# An antibody Fv against a DUF3781 protein, substitution by substitution

The starting design is an antibody Fv modelled against a DUF3781 domain-containing protein from Lactobacillaceae, with both VH and VL touching the target. All structures and binding effects here are computed rather than measured, and may be mistaken.

Target: MPANPELLASIKNQVCYTDLVYQRVNKKLKVDFSRSEIEKLVQDILSDDQTTVEKQGKNYYVSGLAYSTRLTINSFNFRLIAADRL

Starting design: VH: QVQLQQSGPRLVRPSQTLSLTCAISGDSVSSKSAAWSWIRQSPSRGLEWLGRTYYGAEWKDDYAVSVKSRITVNPDTSRNQFTLQLNSVTPEDTALYYCARERRTDSLLGLYIDYWGQGTLVTVSS VL: QSALTQPASVSGSPGQSITISCTGTSSDGASINFVSWYQQHPDKAPKVLLYEVSKRPSGVSSRFSGSKSGNTASLTISGLQAEDQADYHCSSGGLFKPTVFGGGTKLTVL

Predicted starting complex, target first:
Amino acid sequence: MPANPELLASIKNQVCYTDLVYQRVNKKLKVDFSRSEIEKLVQDILSDDQTTVEKQGKNYYVSGLAYSTRLTINSFNFRLIAADRL
Amino acid sequence: QVQLQQSGPRLVRPSQTLSLTCAISGDSVSSKSAAWSWIRQSPSRGLEWLGRTYYGAEWKDDYAVSVKSRITVNPDTSRNQFTLQLNSVTPEDTALYYCARERRTDSLLGLYIDYWGQGTLVTVSS
Amino acid sequence: QSALTQPASVSGSPGQSITISCTGTSSDGASINFVSWYQQHPDKAPKVLLYEVSKRPSGVSSRFSGSKSGNTASLTISGLQAEDQADYHCSSGGLFKPTVFGGGTKLTVL
Repeated sequence: MPANPELLASIKNQVCYTDLVYQRVNKKLKVDFSRSEIEKLVQDILSDDQTTVEKQGKNYYVSGLAYSTRLTINSFNFRLIAADRL
Repeated sequence: QVQLQQSGPRLVRPSQTLSLTCAISGDSVSSKSAAWSWIRQSPSRGLEWLGRTYYGAEWKDDYAVSVKSRITVNPDTSRNQFTLQLNSVTPEDTALYYCARERRTDSLLGLYIDYWGQGTLVTVSS
Repeated sequence: QSALTQPASVSGSPGQSITISCTGTSSDGASINFVSWYQQHPDKAPKVLLYEVSKRPSGVSSRFSGSKSGNTASLTISGLQAEDQADYHCSSGGLFKPTVFGGGTKLTVL
């Protein structure tokens, strides 16, 4: 039962990446993924029906329970800020 | 062709450490596409995953909650093998032990087991 | 409790199709998206049949297929044969989660 599927779909269509975020994602998750692999992970989390989203301050906090991963995404420009293990 | 060859003692006394070795041929223990795990099987508990070690940006391990306080899985890159150490064993640790290779799925975060070792029946008894 | 629930046994006659279920719980966060299936004959190590719900490794018969609905993954064996008599295990695993197994299902071919 997804929380706010329209918001998740909007985030999925708009999420974007700075050059430095890929390094940050790899460091925070302790993996060595390519840029395309990171983008696929983000898209898969945003598409999963167990994923929830909450806005706090400037950011969306996306909880991908099936992936044990939380995404932090800026709510104004949709830049991926961080990925953390749940 | 990947092969996993197990070795180690088949009888361990209670309170001692169970140690098993899994030698790898046809792949590297440091492969970034694989994780190396131990699983055991008993009539009462079925298949029970114990833990894994794998190399990403650094060496990592994950352990089942039930054994987390007693288990270590160690890679050995120079011998291309990995080991299981399970401390303070009791008769409840009697089981058929398998080493295994876990592979990443196309989704990146999923894992499945594509190769299993031959199995080692370990008995914990006085 | 186990994060993956399988029936203890199923049976079928040669030529029939049978289905084995594997149900996760949403509270444990078990991911049905990453379910794999293993066949185990007596006194042998398990062998992978399917991964990521429905993907079949090279060399595995197309008689084995997989699907999911909700929190349940299913293994279907069509055209049942005597050699299909074995134990079947579902599993879910990932880089950030411990791997878990279902309790196993004994398939009897009558």

Residues are numbered sequentially along each chain. VH Lys32, Glu58 and Arg104 form salt bridges with target Asp32, Lys30 and Glu37, respectively, while VH Leu109 rests against target Phe33, Leu41 and Tyr67. VL Phe34 also meets Tyr67, and VL Phe96 lies on target Leu29, Val31 and Arg85. Each mutant is compared with the parent sequence, meaning the best design so far.

## VH L108R

Does L108R leave the Fv binding better or worse than the parent sequence?

Worse, by prediction. In CDR-H3, Leu108 lies against target Glu37. Arginine might seem a natural partner for that acid, but the mutant cannot be placed reliably on the target, so no contacts explain the loss.

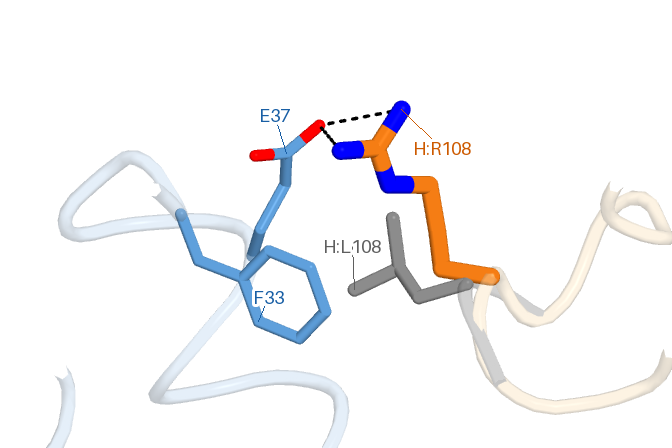
VH L108R is shown near target Phe33 and Glu37, with the old side chain gray, the new one orange and target residues blue. The close-ups each come from a single predicted structure, whose polar contacts are dashed; the text goes by what most predictions agree on, which may be fewer bonds.

## VL F34S

How would F34S change the interaction with the target?

It is expected to weaken it. Phe34 of CDR-L1 leans on target Tyr67, and with serine the model finds no dependable binding arrangement. A small polar side chain probably cannot replace the contact between two aromatic rings.

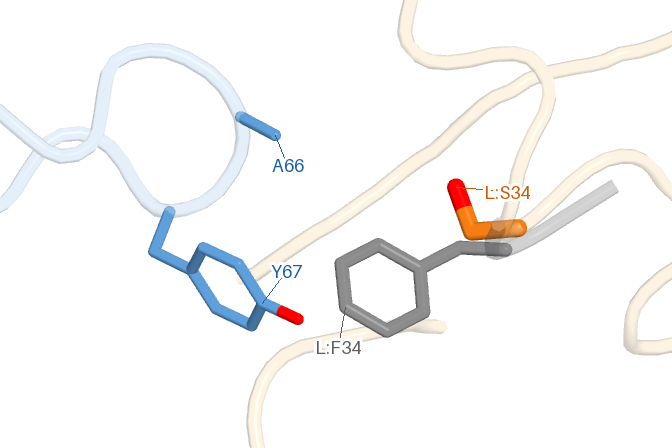
VL F34S is shown with target Ala66 and Tyr67.

## VH A57L

Is the A57L mutant a stronger binder than the parent sequence?

No, it is predicted to be about equivalent. Ala57 of CDR-H2 only grazes target Lys30 and Val31. Leucine contacts both, plus Asn26 and Asp32, and VH Glu58 settles against target Lys30. The extra contact brings no evident benefit, so alanine stays.

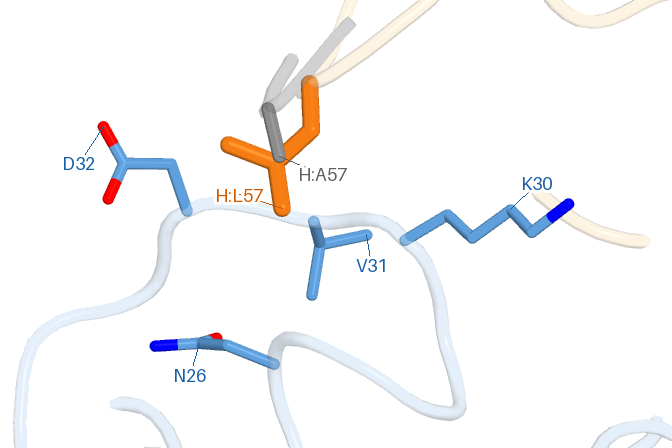
VH A57L is shown with target Asn26, Lys30, Val31 and Asp32.

## VH L109M

What effect does L109M have on binding?

A neutral one: computed binding is essentially unaltered. At this CDR-H3 position, methionine touches the same target residues as leucine: Phe33, Leu41 and Tyr67. Either hydrophobic side chain appears to suit the patch, and leucine is retained.

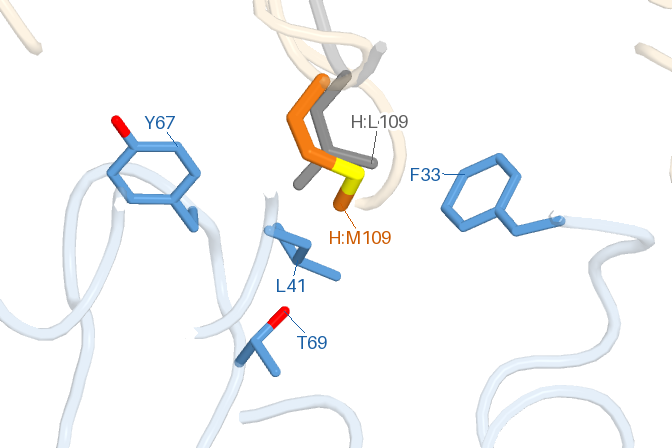
VH L109M is shown with target Phe33, Leu41, Tyr67 and Thr69.

## VL L95W

Is L95W predicted to strengthen or weaken binding?

It is predicted to weaken it. Leu95 of CDR-L3 just brushes target Phe33, and the tryptophan mutant has no convincing fit. The large ring may crowd the interface or disturb its own loop.

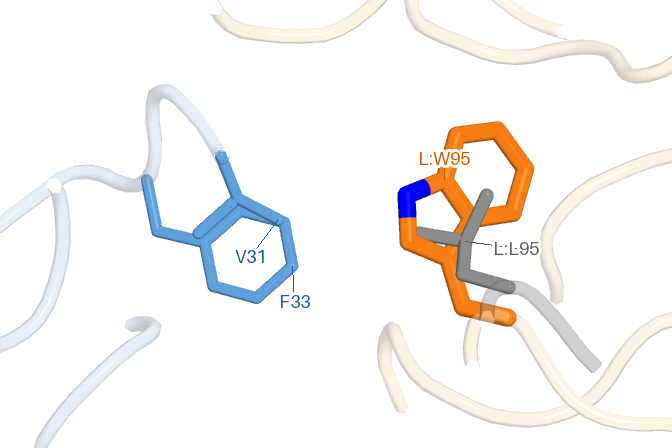
VL L95W is shown with target Val31 and Phe33.

## VH R104E

Is R104E expected to increase affinity for the target?

No, a large decrease is expected. Arg104 of CDR-H3 forms a salt bridge with target Glu37, and reversing its charge leaves the complex without a trustworthy model. Repulsion between the two glutamates is a plausible cause. The starting design remains the parent sequence.

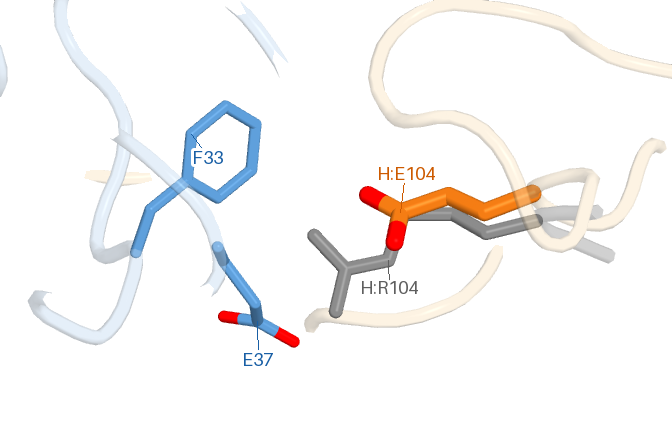
VH R104E is shown with target Phe33 and Glu37.

## VH G56L

Does the Fv bind better or worse with G56L?

Better, according to the prediction. Gly56 of CDR-H2 has no consistent contact, whereas leucine reaches Val31 and Phe33 in a target loop. Beside it, VH Ala57 now rests on target Val31 and VH Glu58 on target Lys30, although VL Phe96 loses target Leu29. Covering the loop's hydrophobic side chains probably outweighs that loss. G56L is carried forward.

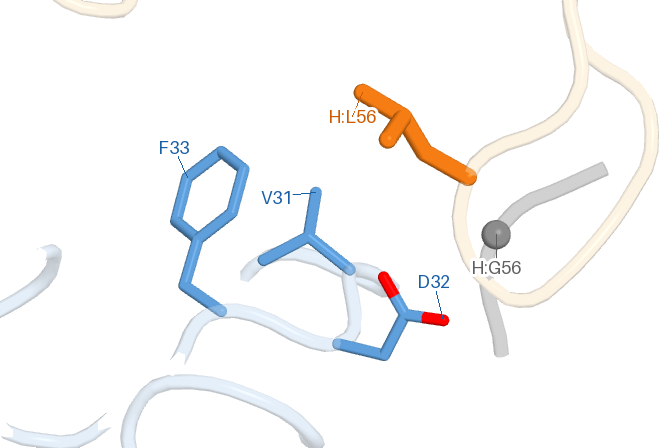
VH G56L is shown with target Val31, Asp32 and Phe33.

## VH K60T

How would K60T alter the interaction?

It would strengthen it, the model predicts. Lys60 of CDR-H2 touches target Lys30 and hydrogen-bonds to its backbone, while threonine only skims target Lys30 and Arg85. However, VH Glu58 gains a salt bridge to Lys30, and VH framework residue Asp62 gains one to Arg85. VH Leu56 loses its contact with target Phe33.

Removing a positive charge near two basic target residues may free the Fv's acids to pair with them. K60T joins G56L in the parent sequence.

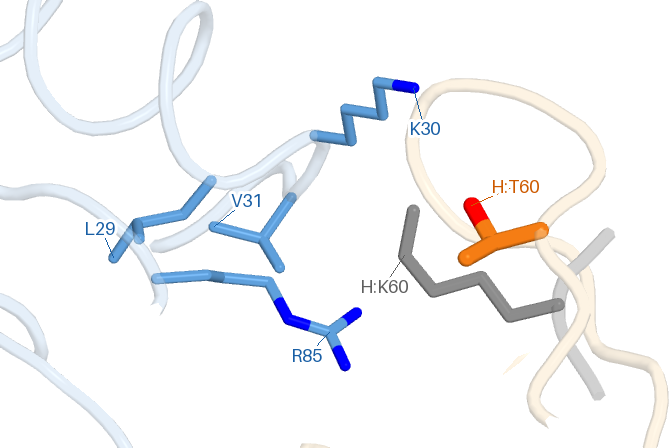
VH K60T is shown with target Leu29, Lys30, Val31 and Arg85.

## VH L109Q

Does L109Q make a stronger binder than the parent sequence?

No, a weaker one is predicted. Glutamine keeps leucine's contacts with target Leu41 and Tyr67, but both it and VH Leu108 lose target Phe33. Since methionine is tolerated here, the likely trouble is a polar amide in a hydrophobic patch.

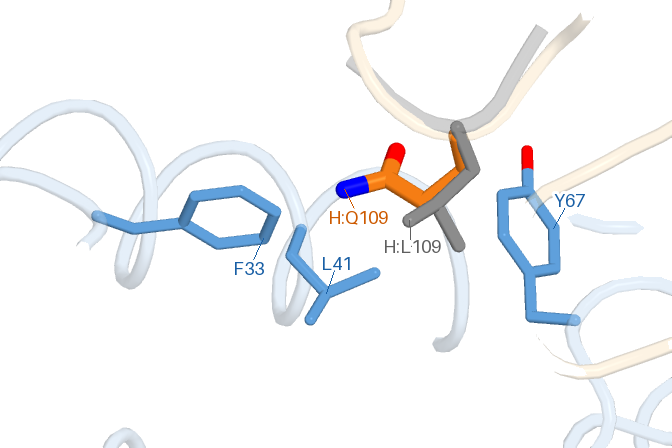
VH L109Q is shown with target Phe33, Leu41 and Tyr67.

## VH R104G

What is the effect of R104G on binding?

Unfavourable: predicted binding suffers. In the current parent sequence, Arg104 makes only glancing contact with target Phe33 and shows no salt bridge. Glycine has no stable contact at all. VL Ser31 also loses target Ala66, while VL Lys97 gains a hydrogen bond to that alanine's backbone.

These shifts explain little. Arginine may support the shape of CDR-H3 or supply useful positive charge near target Glu37.

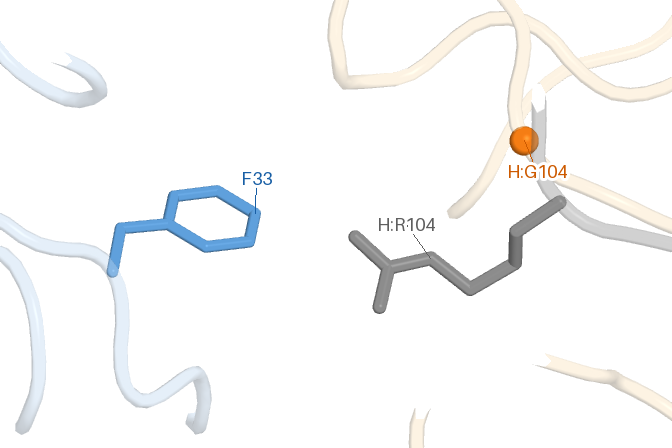
VH R104G is shown with target Phe33.

## VL K97R

Does K97R strengthen or weaken modelled binding?

Neither; predicted binding stays about the same. In CDR-L3, arginine preserves lysine's hydrogen bond to the backbone of target Leu65 and adds one to target Ser68. Such bonds may gain little over bonds to water, and the substitution is not adopted.

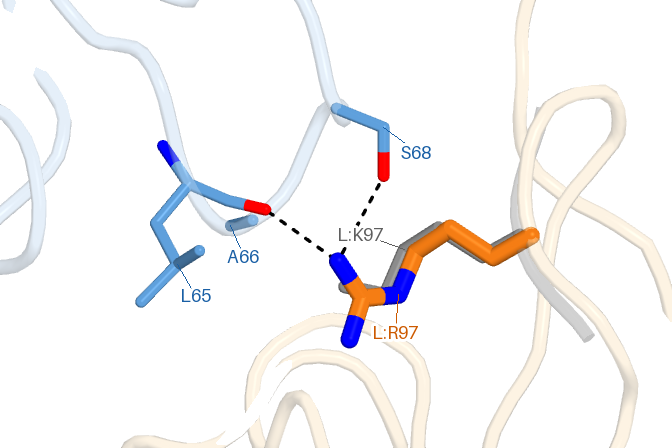
VL K97R is shown with target Leu65, Ala66 and Ser68.

## VL S31Y

Is S31Y expected to raise affinity?

No, essentially no change is expected. Ser31 of CDR-L1 touches target Ala66, and tyrosine extends the contact to target Gln50 and Leu65. Covering more of this surface apparently adds little, so serine stays.

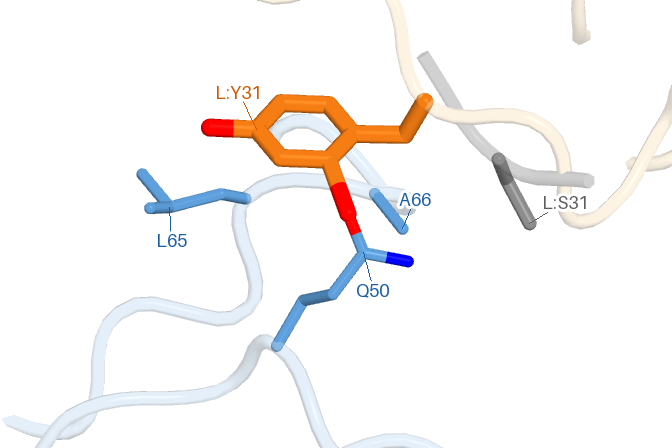
VL S31Y is shown with target Gln50, Leu65 and Ala66.

## VL K97A

Does K97A leave binding better or worse than in the parent sequence?

Better, as computed. Alanine gives up the hydrogen bond to the backbone of target Leu65 and scarcely reaches target Ser68, so the contacts do not explain the gain. Perhaps confining a long, charged lysine or arginine and stripping away its water costs more than its hydrogen bonds repay. K97A is carried forward.

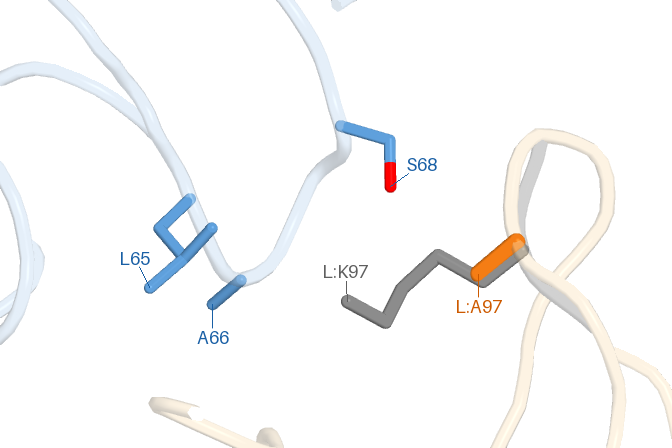
VL K97A is shown with target Leu65, Ala66 and Ser68.

## VH L108W

What would L108W do to the interaction?

It is predicted to weaken it greatly. Leu108 now sits against target Phe33 and Glu37, and tryptophan keeps both while adding target Leu41. The contacts alone do not account for the loss, though the rigid, bulky ring may fit poorly against this helical surface.

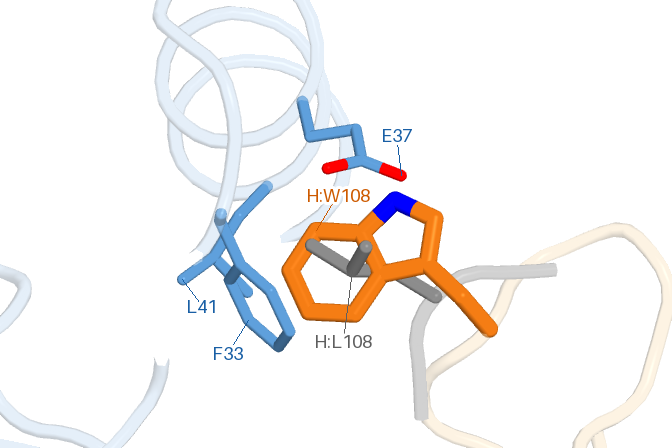
VH L108W is shown with target Phe33, Glu37 and Leu41.

## VL N33G

Is the N33G mutant a stronger binder than the parent sequence?

Yes, it is predicted to be stronger. Asn33 of CDR-L1 hydrogen-bonds to target Asp48, whereas glycine merely grazes target Ala66. The backbone of VL Ile32 gains a hydrogen bond to target Gln50, and VL Ser31 moves off target Ala66. Glycine's flexibility may let the loop settle more favourably. N33G is kept.

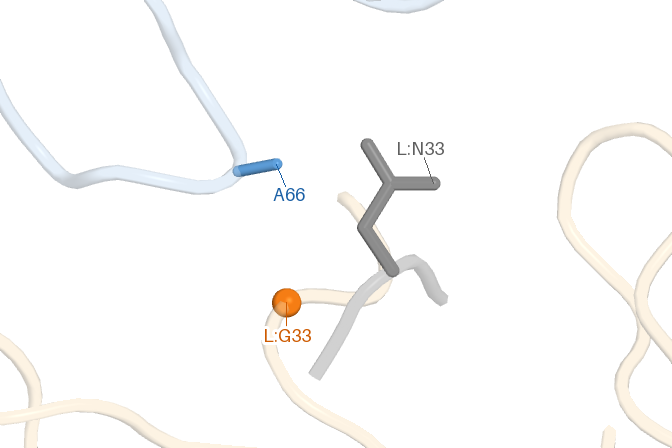
VL N33G is shown with target Ala66, with the old binder laid onto the new pose.

## The resulting design

The best design overall carries VH G56L/K60T and VL N33G/K97A. It is predicted to bind far better than the starting design, and its interface is modelled with confidence.

Final design: VH: QVQLQQSGPRLVRPSQTLSLTCAISGDSVSSKSAAWSWIRQSPSRGLEWLGRTYYLAEWTDDYAVSVKSRITVNPDTSRNQFTLQLNSVTPEDTALYYCARERRTDSLLGLYIDYWGQGTLVTVSS VL: QSALTQPASVSGSPGQSITISCTGTSSDGASIGFVSWYQQHPDKAPKVLLYEVSKRPSGVSSRFSGSKSGNTASLTISGLQAEDQADYHCSSGGLFAPTVFGGGTKLTVL

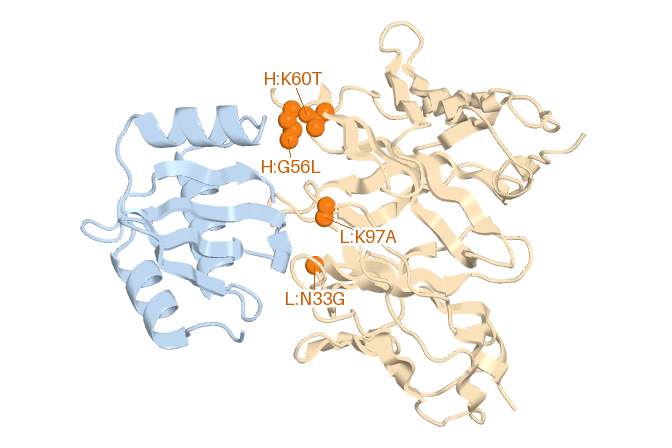
The whole final complex is shown with the target pale blue, the binder pale orange and side chains that differ from the start as orange spheres.

## What this target wants from a binder

The predictions favour moderately sized hydrophobic side chains over target Val31, Phe33, Leu41 and Tyr67: leucine at VH 56 and 108, and leucine or methionine at VH 109. They also favour keeping the ring of VL Phe34 against target Tyr67. VL Phe96, which is never varied, covers target Leu29, Val31 and Arg85.

Complementary charges surround these contacts in the final model. VH Lys32, Glu58 and Asp62 pair with target Asp32, Lys30 and Arg85, respectively, and VL framework residue Lys68 pairs with target Asp49. Arginine is preferred to glutamate or glycine at VH 104, despite little direct contact in the later models. Smaller residues are favoured at VH 60 (threonine), VL 97 (alanine) and VL 33 (glycine), even though each gives up a hydrogen bond.

The predictions argue most strongly against glutamate at VH 104 and tryptophan at VH 108. They also disfavour arginine at VH 108, glutamine at VH 109, serine at VL 34 and tryptophan at VL 95. Simply adding contact, as larger residues do at VH 57 and VL 31, brings no predicted gain.